Reshaping a nanobody against a Bradyrhizobium DUF2158 protein

Our target is a DUF2158 domain-containing protein from Bradyrhizobium, possibly just one domain of it. The site spans several strands and nearby loops, running into the start of a very acidic tail.

Here is the target: MELKAGDIVMLKSGGQPLTVANVKGDDVICLWMGVEGDLFRETLPLAVLERLEEVDEDDDDEDDEDEE

And here is the starting nanobody: QLQLVESGGGLVQPGGSLRLSCEASGFTFPPLQMYWYRQAPGKQRELVAFIFVNGYAYYADSVKGRFTISRDNAKNTVYLQMNSLRPEDTAIYYCVTVEISGYRYRRYWGKGTPVTVSS

Computed backbone of the complex, before any changes:
């Protein structure tokens, strides 16, 4: 997985989305805003992160009650 | 109709200044995060700056100290004040936001506003 500034990620353990600010090797600088509006900044290992799935406009219909 | 409309681009000499604006419309709440990206001819898009809904901002190293991002939540508008412009700042500048739902997100791009810095 290759990350760059602006990517949206999440800890593999879950939690809220994080914004990648910078990547230096396996060190990923992540920013997010807490529920009370506090800014958090952490450098996290690449290995503990996963990219959130970006959806296209057409994917908004994927909640259809479809038959598999 | 979710839309992002940029304005304020143009031609400017090195050392000059420009102020970009981006009006966001159709969103239920002020966007949590607003971004400026840029893409120079023949280059990949790169993040320039972003700002959270509460006003905290982050800048790419290449623009830190010269550019200032700000927002007016009452108008759903984000600004990029660009000072001390250099020829390498020449690019199309895009306003961007994201809408996050669960483990998925959607990215919205404006049409872009061209900036040319030339002597």
């Amino acid at each position: 997985m290759e990350l760059k500034a602006g990517d949206i990620v999440m800890l593999k353990s879950g939690g809220q989305p994080l914004t990648v600010a910078n990547v230096k090797g396996d060190d990923v600088i992540c920013l997010w805003m807490g529920v009370e509006g506090d800014l958090f900044r952490e450098t996290l290992p690449l290995a503990v992160l996963e990219r959130l799935e970006e959806v296209d406009e057409d994917d908004d219909d994927e909640d259809d009650e479809d038959e598999e | 109709q979710l839309q992002l409309v940029e304005s304020g681009g143009g031609l400017v000499q090195p050392g000059g200044s420009l102020r970009l604006s981006c009006e966001a419309s159709g969103f239920t709440f002020p966007p949590l995060q607003m971004y400026w990206y840029r893409q120079a001819p023949g280059k990949q898009r790169e993040l320039v700056a972003f700002i959270f809904v509460n006003g905290y901002a982050y800048y790419a190293d290449s623009v830190k100290g010269r550019f200032t991002i700000s927002r007016d939540n009452a108008k759903n508008t984000v600004y990029l004040q660009m000072n001390s412009l250099r020829p390498e700042d020449t690019a199309i500048y895009y306003c961007v936001t994201v809408e996050i739902s669960g483990y998925r997100y959607r990215r919205y791009w404006g049409k872009g506003t061209p900036v040319t810095v030339s002597s």

Every structure and outcome we discuss is a computed prediction, with nothing measured at the bench. Numbering is sequential along each chain, not by an antibody scheme, and swaps are always in the binder.

At the start, the binder's CDR1 touches target T19 and M33, while CDR2 sets aromatic rings around target L31, M33 and L39. CDR3 pairs its backbone with target E53 and V55.

The first candidate makes two CDR2 swaps, V53S and Y58V, and the modelled interface improves. Serine largely lets go of target M33, and valine keeps target A21 but gives up L31. Elsewhere, binder Y35 now meets target G6, and binder V98 and I100 meet target I8. Smaller side chains may let the nanobody settle differently, though neither swap can claim the credit alone. Both carry forward.

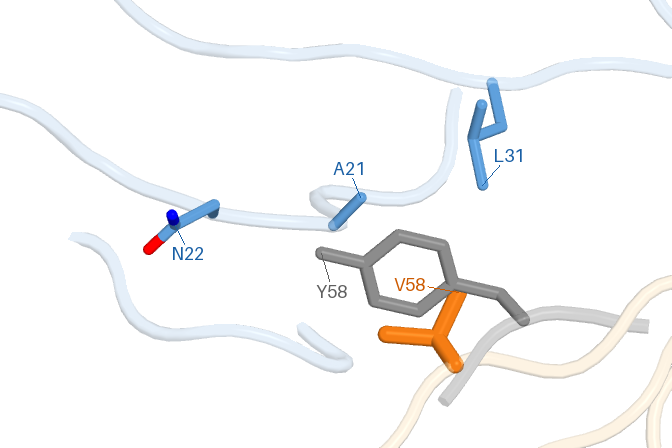
Y58V beside target A21, N22 and L31, with the old side chain gray, the new one orange and target residues blue. Throughout, dashed lines are the polar contacts of just the one model drawn; the text follows the consensus of the predictions, so the two can differ.

With Y103I and R104I in CDR3, the modelled interface stays about level with the best design so far. Position 103 still rests on target M10, and position 104 keeps target V55 while losing E53. Isoleucine seems an adequate substitute, but the swaps are not kept.

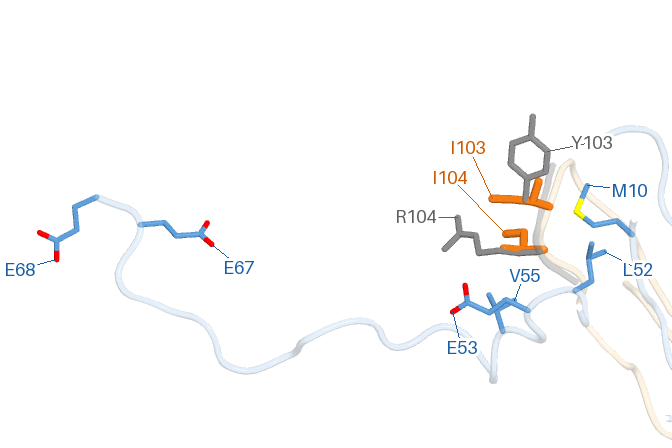
Y103I and R104I near target M10, L52, E53 and V55.

Next come Y105K and R107K, and the modelled interface deteriorates. Both lysines form salt bridges with target E54. However, position 105 loses the tyrosine's packing against target L52 and E53 and its backbone hydrogen bond to E53, while binder F50 leaves target L31. Charge pairing apparently cannot make up for those losses.

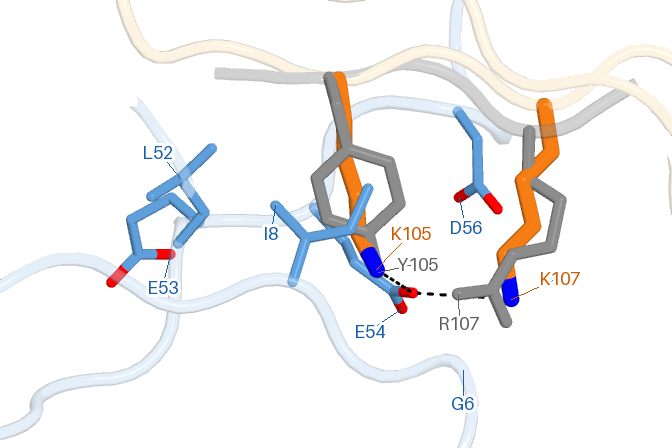
Y105K and R107K with target I8, L52, E53 and E54.

Pairing Q33N with F52L also makes the modelled interface deteriorate. Asparagine, a carbon shorter than glutamine, loses the hydrogen bond to target T19 and hardly reaches it. Leucine keeps target M33 but misses L31 and L39, which the phenylalanine covered, and binder Y35 leaves target G6. Either shortening could be responsible.

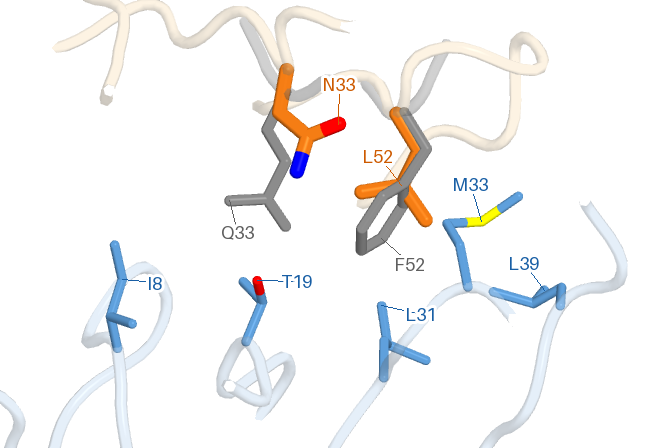
Q33N and F52L among target T19, L31, M33 and L39.

The modelled interface deteriorates when I100S is combined with Y103V. Isoleucine lay against target I8 and P17, whereas serine only grazes P17. Valine keeps target M10 and adds a backbone bond to target E53, and binder R107 gains a salt bridge to target E54. Lost nonpolar contact at position 100 is the likelier cause, although this pair cannot isolate it.

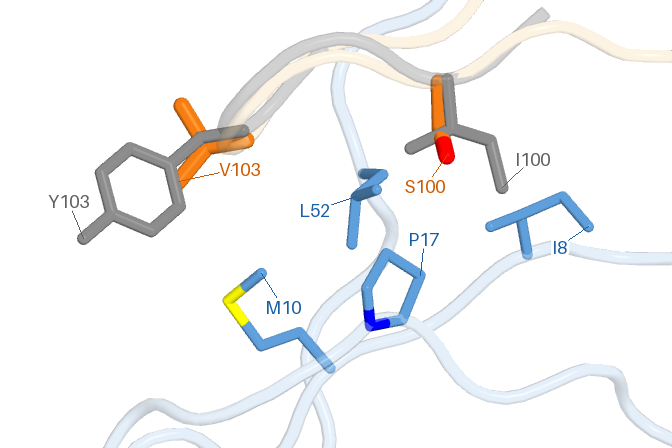
I100S and Y103V with target I8, M10, P17 and L52.

Now take Q33L alone, in CDR1: the modelled interface improves. Leucine gives up glutamine's hydrogen bond to target T19 but stays packed against it, and binder R107 picks up the salt bridge to target E54. Threonine has a methyl group as well as a hydroxyl, so a nonpolar neighbour may suit it. Q33L joins the best design so far.

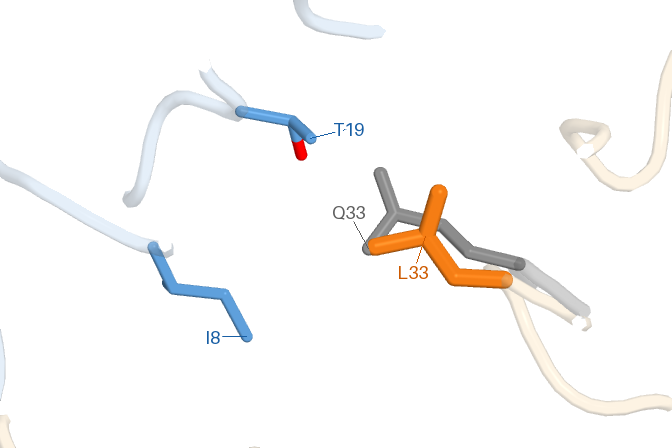
Q33L next to target I8 and T19.

A candidate carrying F52M and Y103R leaves the modelled interface much as it was. Flexible methionine covers target L31, M33 and L39 as the ring did, trading target T19 for W32. Arginine keeps target M10 and adds a salt bridge to target E50 and a backbone bond to E53. These additions bring no net gain, and we keep neither swap.

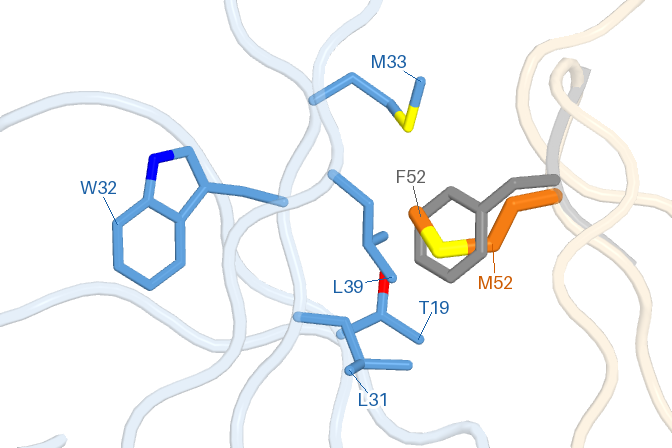
F52M among target T19, L31, W32, M33 and L39.

With V98W in CDR3, the modelled interface deteriorates sharply. Tryptophan touches target I8 just as valine did, but binder Y105 loses its own contact with that residue. The bulky ring probably crowds a spot that several binder side chains share.

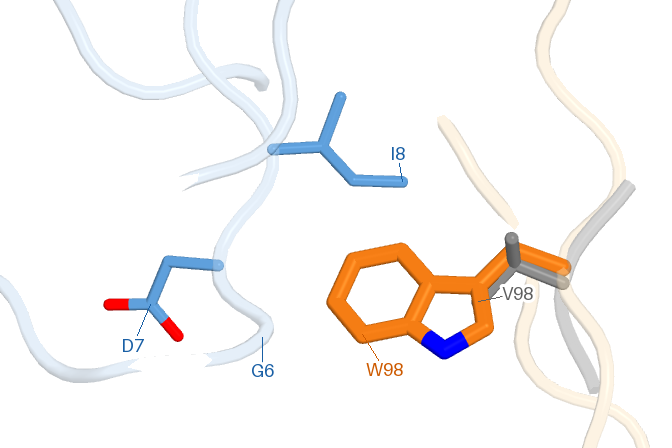
V98W beside target G6, D7 and I8.

The swap I100V makes the modelled interface deteriorate. Valine, just one carbon smaller, holds on to target P17 but no longer reaches I8. Together with the earlier serine, this suggests that position 100 needs enough nonpolar length to span both.

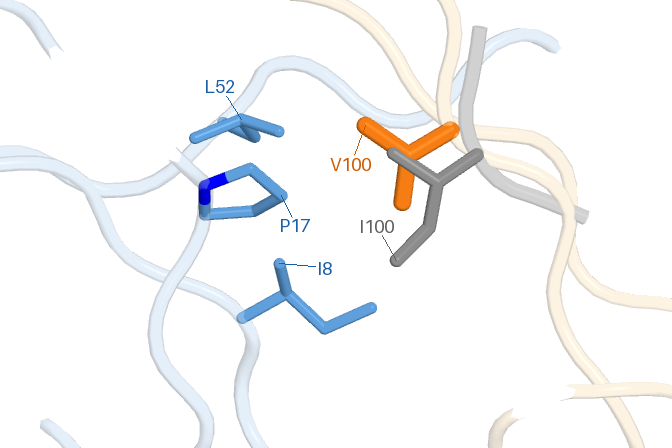
I100V with target I8, P17 and L52.

Back in CDR1, L33Y brings a large deterioration in the modelled interface. Tyrosine stays against target T19 and adds a hydrogen bond to it, but binder Y35 loses its bond to the backbone of target G6. The ring may be too large here, and a polar bond to the threonine seems to matter less than fit.

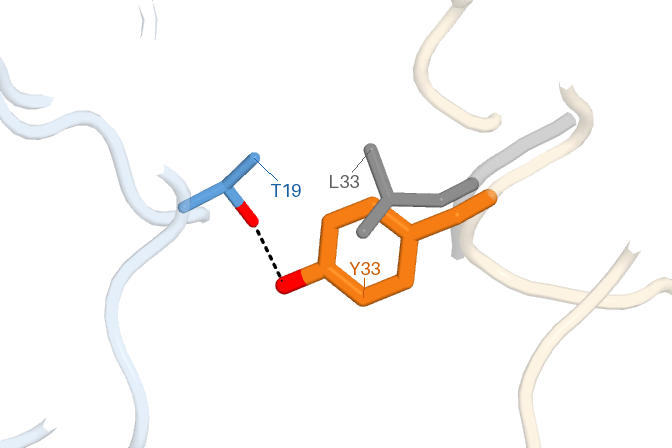
L33Y alongside target T19.

Put F52W together with Y105H, and the modelled interface deteriorates badly. Tryptophan keeps the phenylalanine's partners and adds target W32. Histidine preserves the backbone pairing, but its side chain bonds to the backbone of target L52 and E53, where tyrosine bonded to E54. Elsewhere, binder L33 leaves target T19, and binder R107 trades its salt bridge for a bond to target G6. Those indirect losses may be the cost, from either swap.

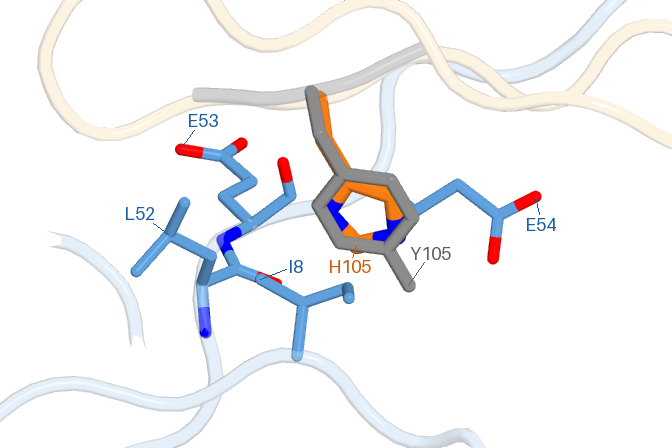
Y105H with target I8, L52, E53 and E54.

For N54L with R106F, the modelled interface again deteriorates steeply. Asparagine was hydrogen-bonded to the backbone of target G37, and arginine to that of target D56. Their replacements offer only packing, leucine on target M33 and G37, phenylalanine on target V55 and E57. Depriving backbone groups of polar partners plausibly hurts, though we cannot divide the blame.

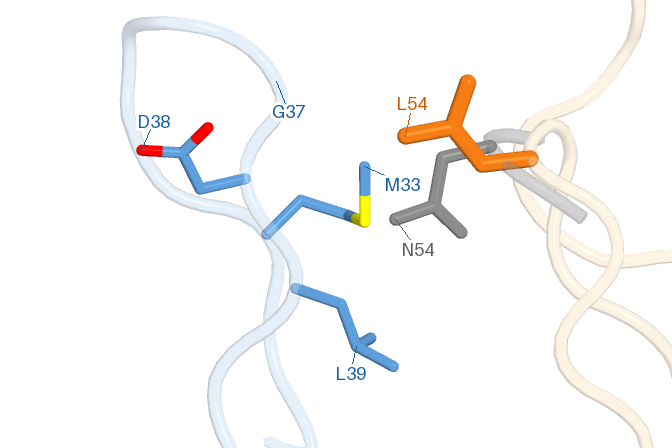
N54L near target M33, G37, D38 and L39.

The next candidate has Y105F alone, and the modelled interface improves. Removing the hydroxyl removes a hydrogen bond to target E54, while the ring still lies against target I8, L52, E53 and E54 and the backbone pairing holds. The contacts do not explain the gain; perhaps the hydroxyl was costly to take out of water. We carry Y105F forward.

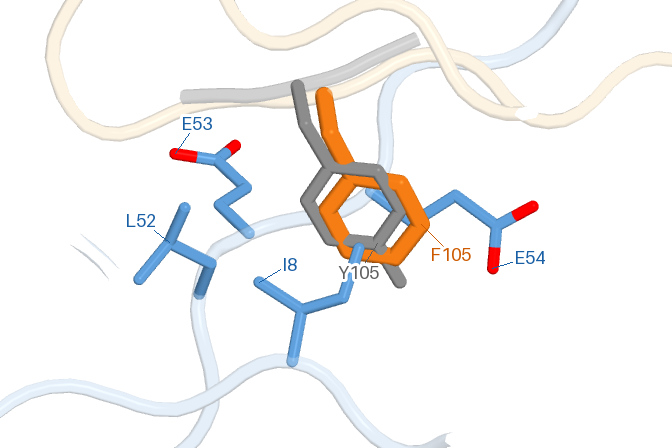
Y105F amid target I8, L52, E53 and E54.

Under Y103R and R107Y, the modelled interface deteriorates. Arginine at 103 again keeps target M10 and bonds to target E50 and E53. Tyrosine at 107 touches target E54 but cannot form the salt bridge, which makes that lost charge the natural suspect.

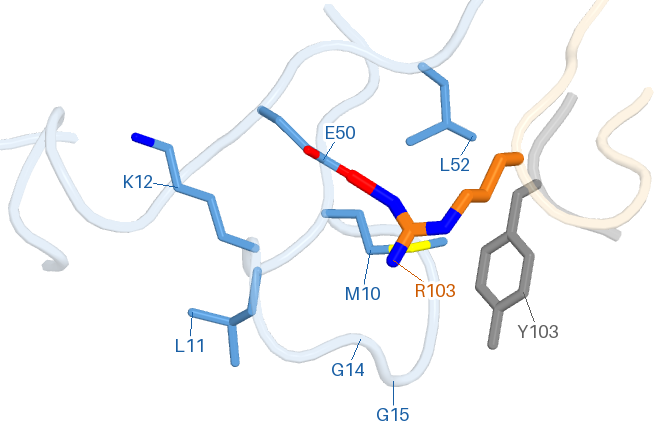
Y103R with target M10, E50 and L52.

Two aromatic exchanges, Y56W and Y103F, make the modelled interface deteriorate greatly. Tryptophan still sits on target L31 and L39, and phenylalanine still sits on target M10. With the partners unchanged, the contacts offer no explanation.

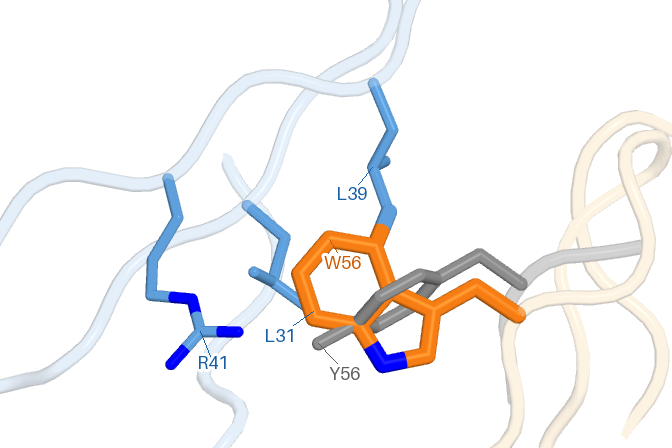
Y56W beside target L31, L39 and R41.

Turning to Y35L in CDR1, we see the modelled interface deteriorate. Tyrosine lay against target G6 and hydrogen-bonded to its backbone, whereas leucine only brushes it. Binder L33 also loses target T19, and binder I100 loses target I8. New contacts from binder F50 to target A21 and binder R107 to target G6 apparently do not compensate.

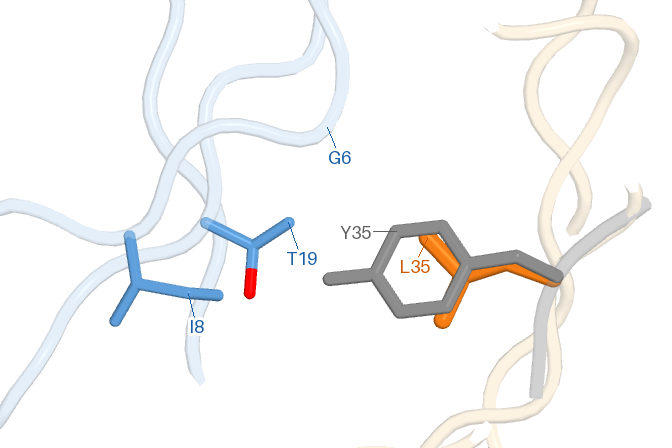
Y35L near target G6, I8 and T19.

On its own, Y103R leaves the modelled interface essentially unchanged. Arginine keeps target M10 and adds the backbone bond to target E53, this time without a salt bridge, while binder R106 slips off target V55. Gain and loss may cancel, and the best design so far stands.

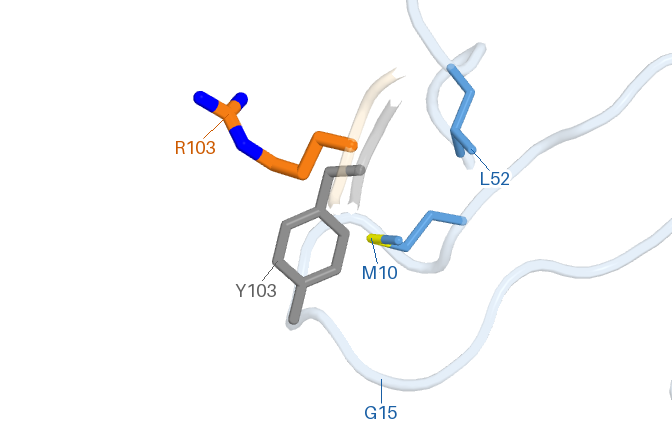
Y103R next to target M10, G15 and L52.

When R107Y comes alone, the modelled interface deteriorates severely. The salt bridge to target E54 disappears, and tyrosine merely skims target G6, D7, I8 and E54, although binder Y103 gains a backbone bond to target E53. This supports our suspicion that the positive charge matters.

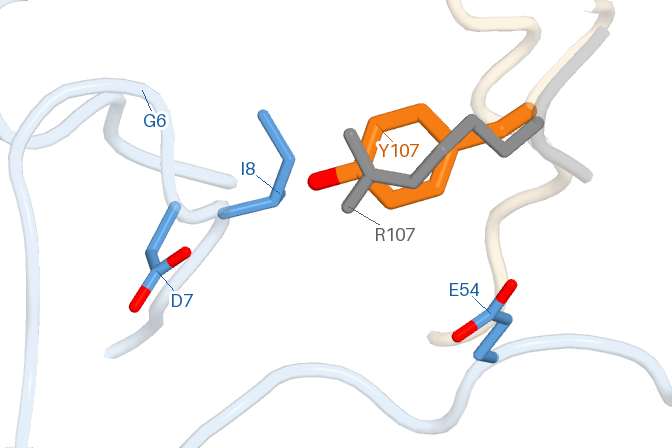
R107Y with target G6, D7, I8 and E54.

With V58N in CDR2, the modelled interface deteriorates. Asparagine keeps valine's contact with target A21 and adds a hydrogen bond to its backbone, and binder F52 gains target W32. These gains do not account for the result, though partly burying an amide may cost more than its bond repays.

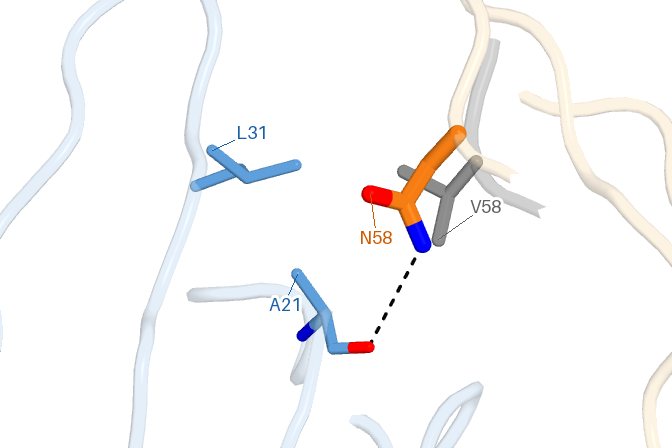
V58N beside target A21 and L31.

The best design overall therefore carries Q33L, V53S, Y58V and Y105F. Its modelled interface is greatly improved over the start, and the prediction is moderately confident.

Here is its sequence: QLQLVESGGGLVQPGGSLRLSCEASGFTFPPLLMYWYRQAPGKQRELVAFIFSNGYAVYADSVKGRFTISRDNAKNTVYLQMNSLRPEDTAIYYCVTVEISGYRFRRYWGKGTPVTVSS

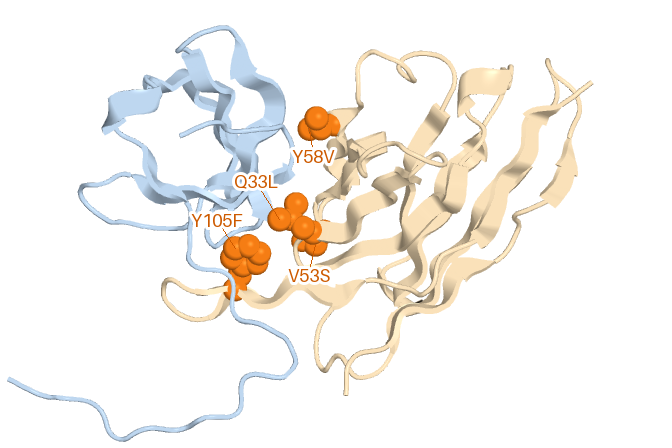
The whole final complex, target pale blue and binder pale orange, with the side chains changed by Q33L, V53S, Y58V and Y105F as orange spheres.

So what does this target want? The predictions favor nonpolar side chains of well-matched size. Around target I8, that means binder V98, an I100 long enough to span target I8 and P17, and F105, whose backbone pairs with target E53 and V55. On target T19, they favor leucine at binder position 33. The target patch of L31, M33 and L39 is covered by binder F52 and Y56, with methionine apparently tolerated at 52, and the smaller binder S53 and V58 are favored as a pair.

The predictions also favor keeping certain polar links: binder Y35 to the backbone of target G6, binder R107 to target E54 and, on joint evidence only, binder N54 and R106 to the backbones of target G37 and D56. Binder position 103 accepts arginine without benefit. What they disfavor in the binder is a bulky ring at 33 or 98, a shorter side chain at 100, leucine at 35, asparagine at 58 and tyrosine in place of the charge at 107. On this modelled surface, an extra hydrogen bond or salt bridge is not enough reason to make a swap.